Side-chain replacements in a nanobody against Nectriaceae PTK9

A helix-borne glutamate, set beside a hydrophobic patch of tryptophan, alanine and leucine, marks the site considered here on PTK9 tyrosine kinase 9 from Nectriaceae. The binder is a nanobody (VHH) of 119 residues. All structures, and every gain or loss of binding, are computed predictions that no measurement has confirmed.

Target sequence: MSTESTERKTINVPASSEQREERLRGLLDDRTKTALHELQEGELLQLTVDYAEHEAQFTNSYKEVAPESVGEYFASPSPQTFFFYRYPGSGAVVLIWTRYPLATSTKHTNAQNRVRWDLALVAEREGIEALHMLKITSQNDVTAESLREAVNSSVSQGTNNLE

Starting nanobody: QVKLQESGGGLVQPGESLTLSCAVSVRNTGGFIMGWYRQAPGKQREMVASIFGDEILHYLDSVKGRFTVSRDNTKNTVKLQMNSLKPEDTAIYYCNAKYYTPDGGYRYWGQGTQVTVSS

Computed backbone of the complex, before any changes:
């Protein structure tokens, strides 16, 4: 949860809020930010992550992809590939990502978790109000049902539910 | 687990200011994306502002320059300063907290506070 906290223990590290801002600013280039901001219903936006540089680059955009067809894009799932999908009819966006195998070092899994969270923060900056996560390990995890469950599955603890 | 309670709403004239506060039941909100949403009668809810740590993430275009979101961790509160209020700002304002897990997340809502801007 708190991996983005202000824990700095080295002598020459800049202030944590300035370093976070620099990291978020460098994560997506302007083309990719625009693509995310303008994400349309049924659009599947593909990004490729360079973990060493903490960057995610535009790879492709597929339009009018029905939920039952999204799985077609995961024939070779990769921990470096992230997708944003705007679910038709709801306005909700699902961030679909492939987890590293369980035996993977904590260095790699921590870097992936950092990027995943930073993508959520940048999505919020681009005005995405209803972001959801779908973690996968294989193509079979991406189905119309799993996407629908992701969009509908959120834990609310407030006294009032809007809508 | 997390409870949110808004306060500070009321009836004001156009051009006046209000400060909304959201009391949060946990001591450390730094791991949550905190936000303000509003819903006018007959309209869809919309995000007004959001903040993570010390970083402002988003403002609704129609409120930029007039509204400011801030966090006071010493009092476990998130605030929305609303200046130059207009009749179109009339709505129920909700505090919201979000936390994402690898395959889902948590969203928490307050009960809301009414803001009415009338001529």

Numbering runs sequentially along each chain and follows no antibody scheme. In the starting model, that glutamate, target E124, forms a salt bridge with binder K98 and a hydrogen bond with binder S50. Binder I33, F52 and Y100 cover the neighbouring patch of target W117, A120 and L121, while binder E55 pairs with target R20 and R125. Further along CDR3, binder P102 and D103 reach target W97, R116 and K135. Each step is made on, and compared with, the best design so far, called the template.

In step 1, G105S with R107E, both in CDR3, probably impairs binding severely. G105 has no stable partner, and the serine adds a hydrogen bond to the backbone of target L131. The arginine's hydrogen bond to target H132 is lost, however, and the glutamate only grazes target E129, S154, V155 and T159. A negative charge near target E129 may add to the cost. The starting design remains the template.

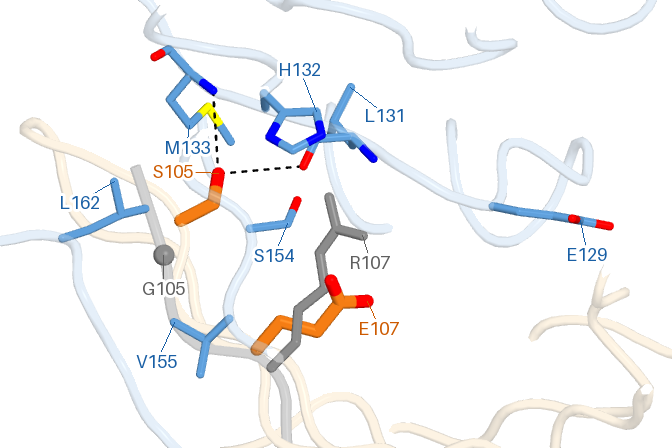
G105S and R107E near target E129, L131, H132 and S154, with old side chains in gray, new ones in orange and target residues in blue. In every panel, a dashed line is a polar contact in that particular model; the text goes by what most predictions agree on, which may be fewer bonds.

In step 2, G105V with R107Y produces much looser predicted binding than the template. V105 makes a backbone hydrogen bond to target S154, but the tyrosine gives up the bond to target H132 and merely skims the nearby surface. Smaller packing shifts appear around target L121 and E124. Both discarded pairs remove the same glycine and arginine, so lost loop flexibility, the lost hydrogen bond or both could be responsible.

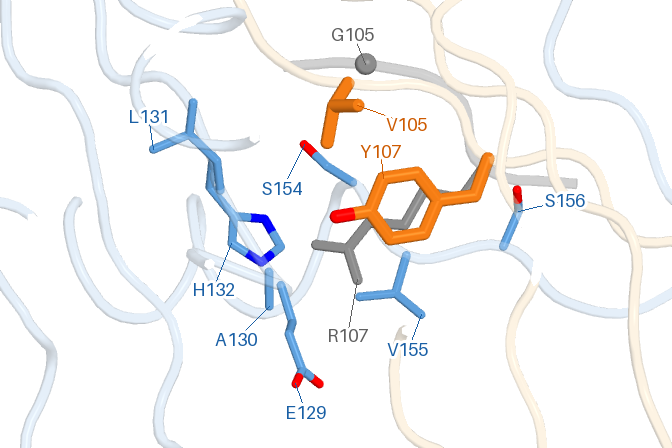
G105V and R107Y beside target E129, A130, L131, H132 and S154.

When introduced in step 3, L57V in CDR2 and Y108F in CDR3 are predicted to impair binding greatly. In the template, L57 lies against target E124 and R125, and Y108 against target Q157. The variant cannot be placed reliably on the target, so its contacts cannot explain why such conservative replacements cost so much. Neither is kept.

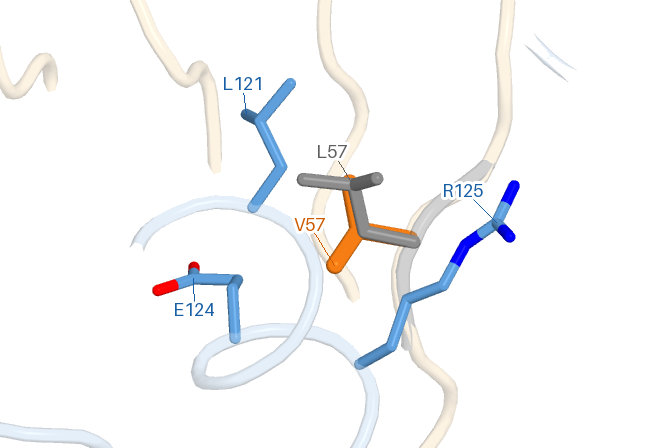
L57V, overlaid on the template's pose, with target L121, E124 and R125.

Step 4 evaluates I33V in CDR1 with D103E in CDR3, which hurts modelled binding. I33 touches both target L121 and E124, whereas the smaller valine reaches only E124. At position 103, simple contact with target K135 becomes a salt bridge. The new charge pair may fail to repay the lost hydrophobic contact, or the longer side chain may itself fit poorly. The template stays as it is.

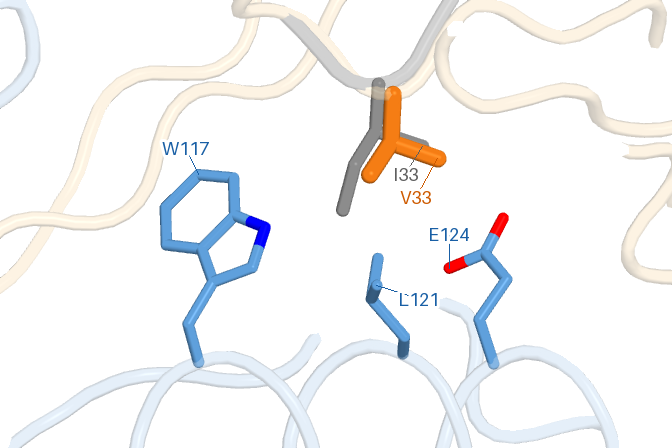
I33V with target W117, L121 and E124.

When F32Y in CDR1 and Y99D in CDR3 enter the binder in step 5, predicted affinity falls sharply. F32 has no persistent contact in the template, while Y99 rests against target W117. No dependable bound arrangement emerges, and the pair is dropped. Trading an aromatic ring for a charge beside a tryptophan is a plausible cause, although F32Y could act through loop shape.

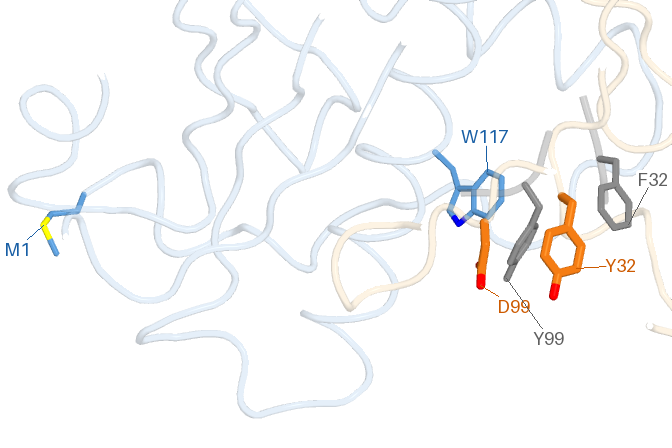
F32Y and Y99D with target M1 and W117.

With K98Y and P102L in CDR3 in step 6, the target is expected to be engaged far worse than by the template. K98 normally pairs with target E124 and donates a hydrogen bond to the backbone of target E129. P102 sits against target W97 and R116, its backbone bonded to W97. The variant's position is uncertain, but tyrosine cannot supply the salt bridge, and leucine lacks proline's restraint on the loop. Both are set aside.

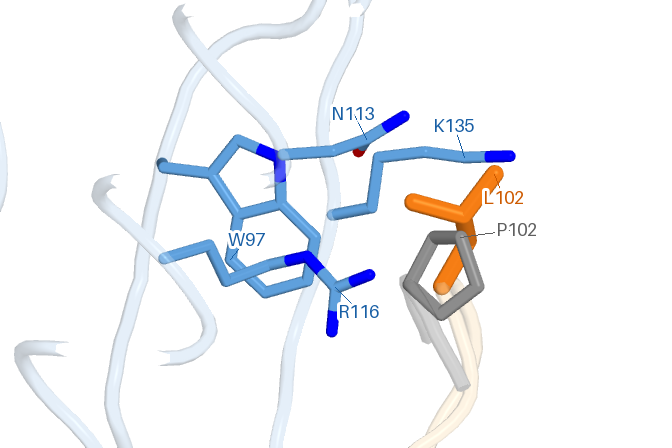
P102L among target W97, N113, R116 and K135.

In step 7, E55R in CDR2 with Y100W in CDR3 probably impairs binding heavily, and the model settles on no clear complex. E55R puts a positive charge where glutamate paired with target R20 and R125, which suggests repulsion. Y100 fits among target W117, A120, L131 and M133, where a bulkier ring may lack room. The template is unchanged.

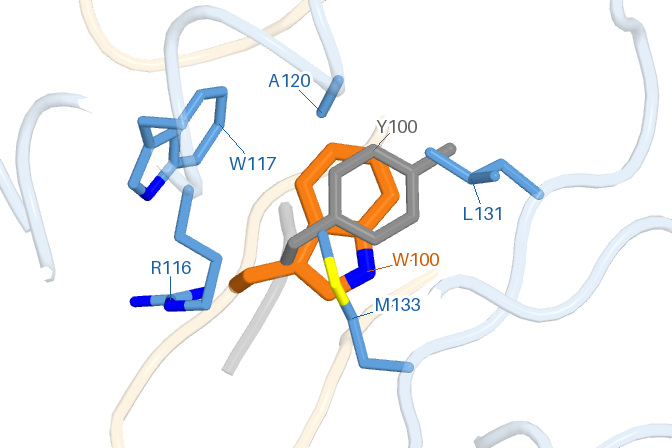
Y100W, overlaid on the template's pose, with target W117, A120, L131 and M133.

In step 8, H58R in CDR2 with D103S in CDR3 produces tighter predicted binding than the template. H58 hydrogen-bonds to the backbone of target R125 and touches target G127; the arginine gives up that bond and lies along both residues. Where D103 simply rested against target K135, serine bonds to its backbone. Binder L57 also gains contact with target L121, and binder P102 with target K135, while framework M47 leaves target G127. The new backbone bond may help seat CDR3, but the two contributions cannot be separated. This variant becomes the template.

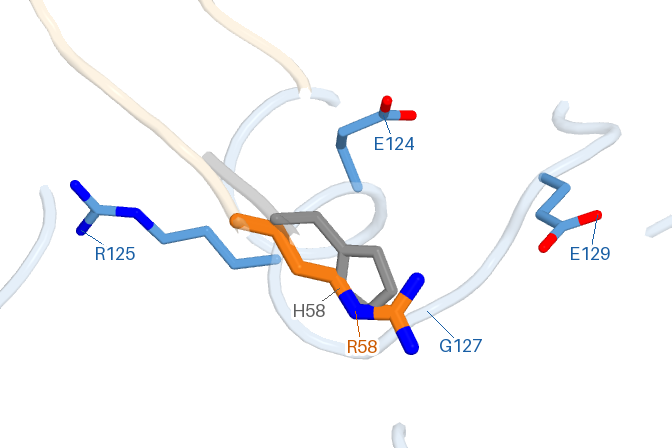
H58R beside target E124, R125, G127 and E129.

When introduced into this template in step 9, S50P in CDR2 and S103E impair computed binding. Proline has no hydroxyl to continue serine's hydrogen bond with target E124, and hardly reaches that residue. E103 exchanges the bond to the backbone of target K135 for a salt bridge. New hydrogen bonds from binder Y37 and Y100 appear, but the L57 and P102 contacts gained in step 8 vanish. As in step 4, a salt bridge from position 103 is not enough, and the pair is rejected.

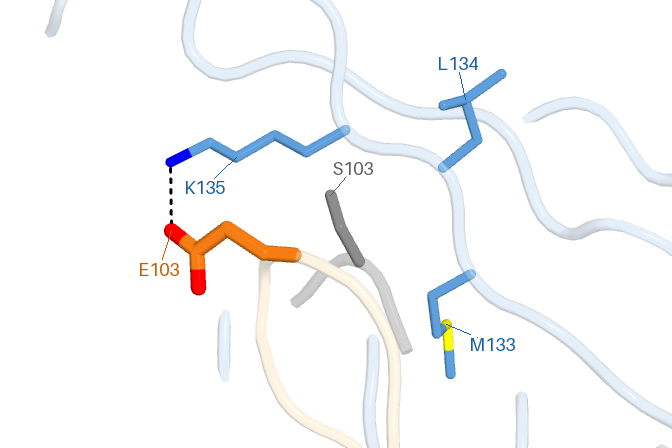
S103E with target M133, L134 and K135.

Step 10 evaluates F52V with R58D, both in CDR2, which hurts predicted binding badly. In the template, F52 covers target W117 and L121, and R58 lies along target R125 and G127. The variant has no trustworthy placement and is not retained. Valine presumably covers less of the hydrophobic patch, and aspartate may be unwelcome near acidic target E124 and E129.

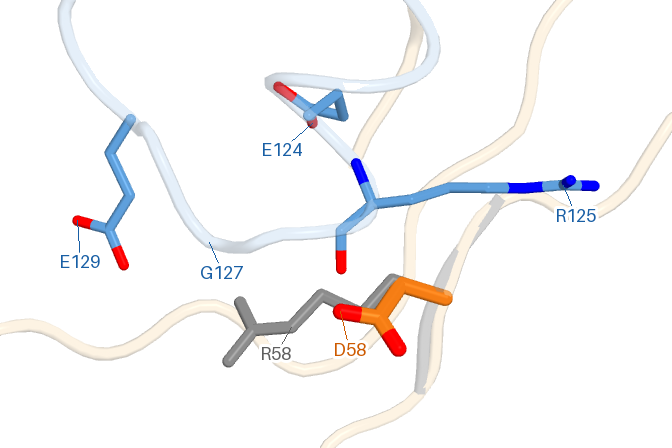
R58D, overlaid on the template's pose, with target E124, R125, G127 and E129.

When F52M and Y100N are put in at step 11, expected affinity falls steeply. These replacements remove both rings that meet target W117 from positions 52 and 100, and the complex becomes ill defined. Flexible methionine may substitute poorly for a flat ring, and small, polar asparagine is unlikely to fill tyrosine's place among target A120, L131 and M133. The template stands.

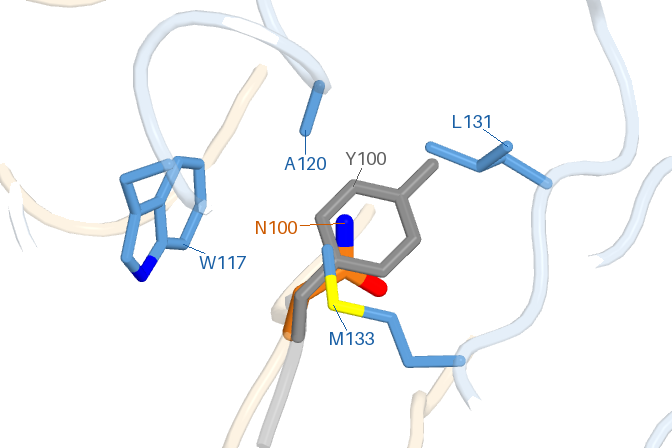
Y100N, overlaid on the template's pose, with target W117, A120, L131 and M133.

With S50A and F52L in place in step 12, the target is predicted to be engaged far worse than by the template. Alanine removes the hydroxyl that bonds to target E124, and leucine offers target W117 and L121 a hydrophobic group without a ring. No reliable complex results, and neither is kept. Every replacement of F52 accompanies a large predicted loss, which suggests a need for the ring, although none is tested alone.

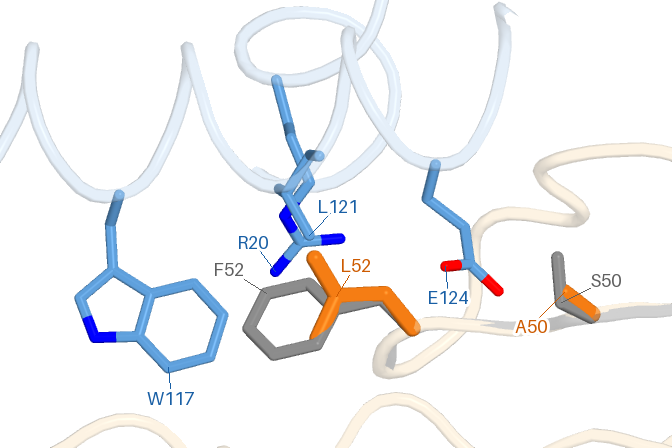
S50A and F52L, overlaid on the template's pose, with target R20, W117, L121 and E124.

In step 13, K98D with S103V probably impairs binding severely. Aspartate puts a negative charge where lysine paired with target E124, and valine lacks the hydroxyl available to serine for bonding to the backbone of target K135. Either could matter, but the binding geometry is too uncertain to show new contacts. The variant is discarded.

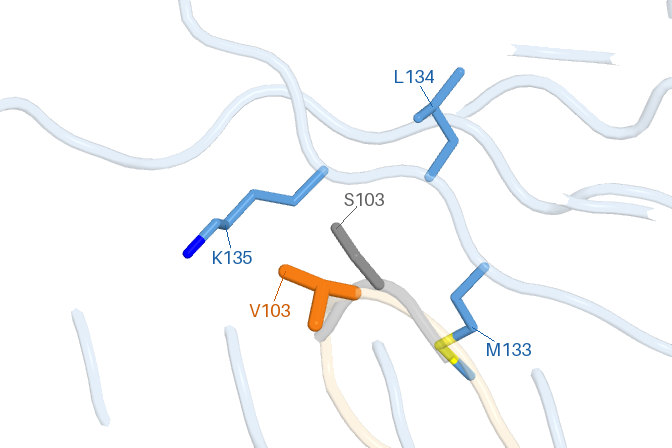
S103V, overlaid on the template's pose, with target M133, L134 and K135.

In step 14, K98E with S103D produces far looser modelled binding than the template, again without a well-defined complex, and is dropped. The same bonds to target E124 and K135 are at stake. Since the starting design accommodates D103, suspicion falls mainly on the charge reversal at position 98, which would set one glutamate against another.

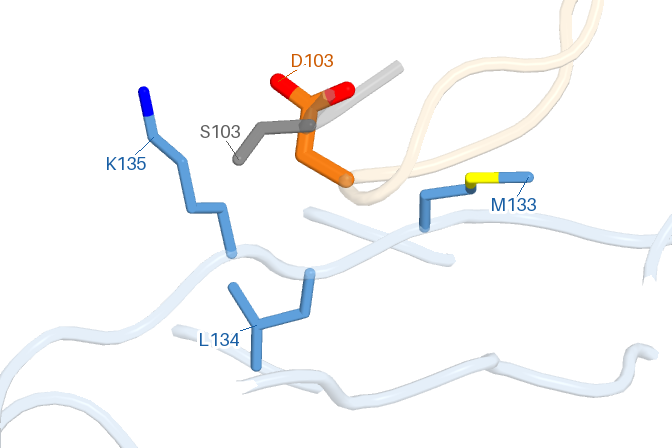
S103D, overlaid on the template's pose, with target M133, L134 and K135.

When introduced in step 15, P102D and S103N are predicted to improve binding. D102 preserves proline's backbone hydrogen bond to target W97 and its contact with target W97 and K135, and adds salt bridges to target R116 and K135. N103 keeps the bond to the K135 backbone while also lying against target L134 and K135. Next to it, binder G104 gains a backbone-to-backbone hydrogen bond with target M133. The loop thus appears to complement both the basic side chains and the strand backbone, though neither replacement can be credited alone. Both join R58 in the new template.

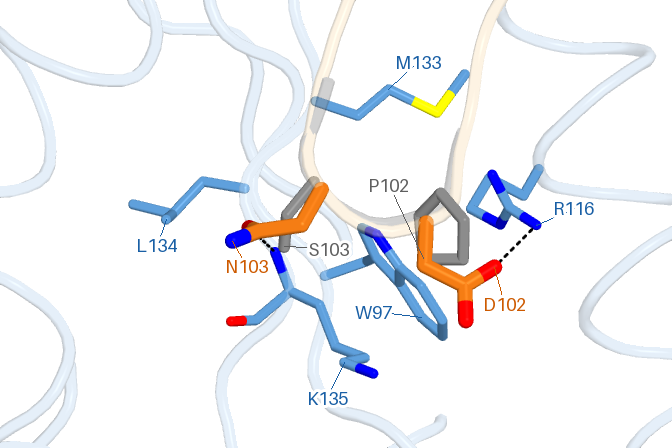
P102D and S103N with target W97, R116, M133, L134 and K135.

Step 16 evaluates D102E with G105T, which hurts computed binding. The longer acid retains its contacts with target W97 and K135 but pairs with target R99 instead of R116. Threonine bonds to the backbone of target L131, which glycine only brushed. Meanwhile binder G104 loses its bond to target M133, binder N103 leaves target L134, and binder I33 leaves target E124. The added bulk may shift the loop along the strand, and the template is retained.

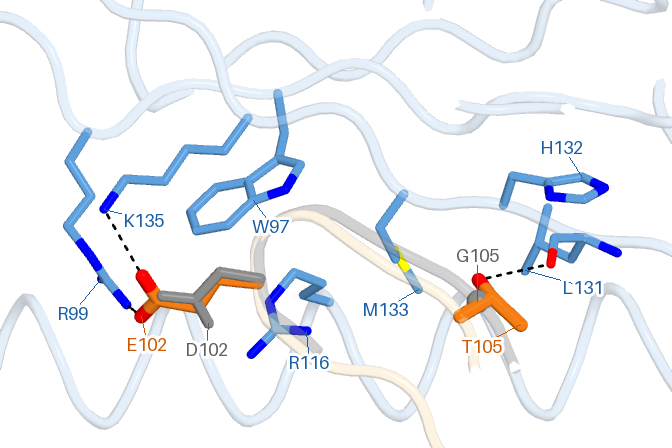
D102E and G105T with target W97, R99, R116, L131, M133 and K135.

When Y100R and N103S are put in at step 17, predicted affinity falls a long way, and the variant finds no convincing position. Serine may forfeit asparagine's contact with target L134, but it is accommodated in step 8. The likelier cause is a charged arginine in tyrosine's hydrophobic niche among target W117, A120, L131 and M133. Neither replacement is adopted.

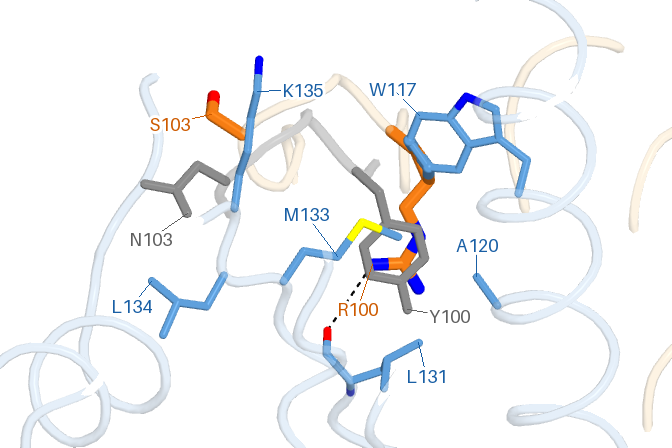
Y100R and N103S with target W117, A120, L131, M133, L134 and K135.

The best design overall is that of step 15, which differs from the start by H58R, P102D and D103N. It is predicted to bind better than the starting nanobody, and its interface is modelled with confidence.

Final nanobody: QVKLQESGGGLVQPGESLTLSCAVSVRNTGGFIMGWYRQAPGKQREMVASIFGDEILRYLDSVKGRFTVSRDNTKNTVKLQMNSLKPEDTAIYYCNAKYYTDNGGYRYWGQGTQVTVSS

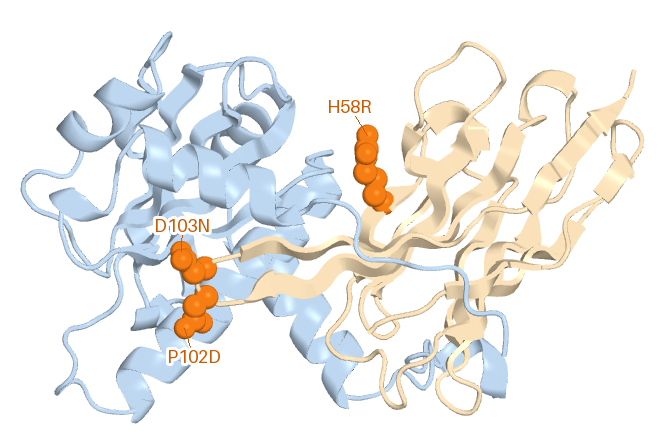
The whole final complex, with the target in pale blue, the binder in pale orange and the side chains that differ from the start as orange spheres.

Since all replacements come in pairs, preferences at single positions are inferences. The predictions favor a binder that meets target E124 with a positive charge at position 98 and a small hydrogen-bond donor at 50. They favor covering the hydrophobic surface around target W117 and L121 with the rings of binder F52 and Y100, flanked by I33 and L57 at their full size. Binder E55 supplies an acid near target R20 and R125, with R58 lying alongside the latter. In CDR3, the preferred combination is a short acid at 102 for target R116 and K135, a neutral polar residue at 103 for the K135 backbone, and glycines retained at 104 and 105.

The predictions disfavor reversing the charge at binder positions 55, 98 or 107, replacing the rings at 52, 99 or 100, shortening 33 or 57 to valine, placing glutamate at 102 or 103, and adding a side chain at 105. Against this target, a new salt bridge or hydrogen bond is expected to help chiefly when the central contacts survive alongside it.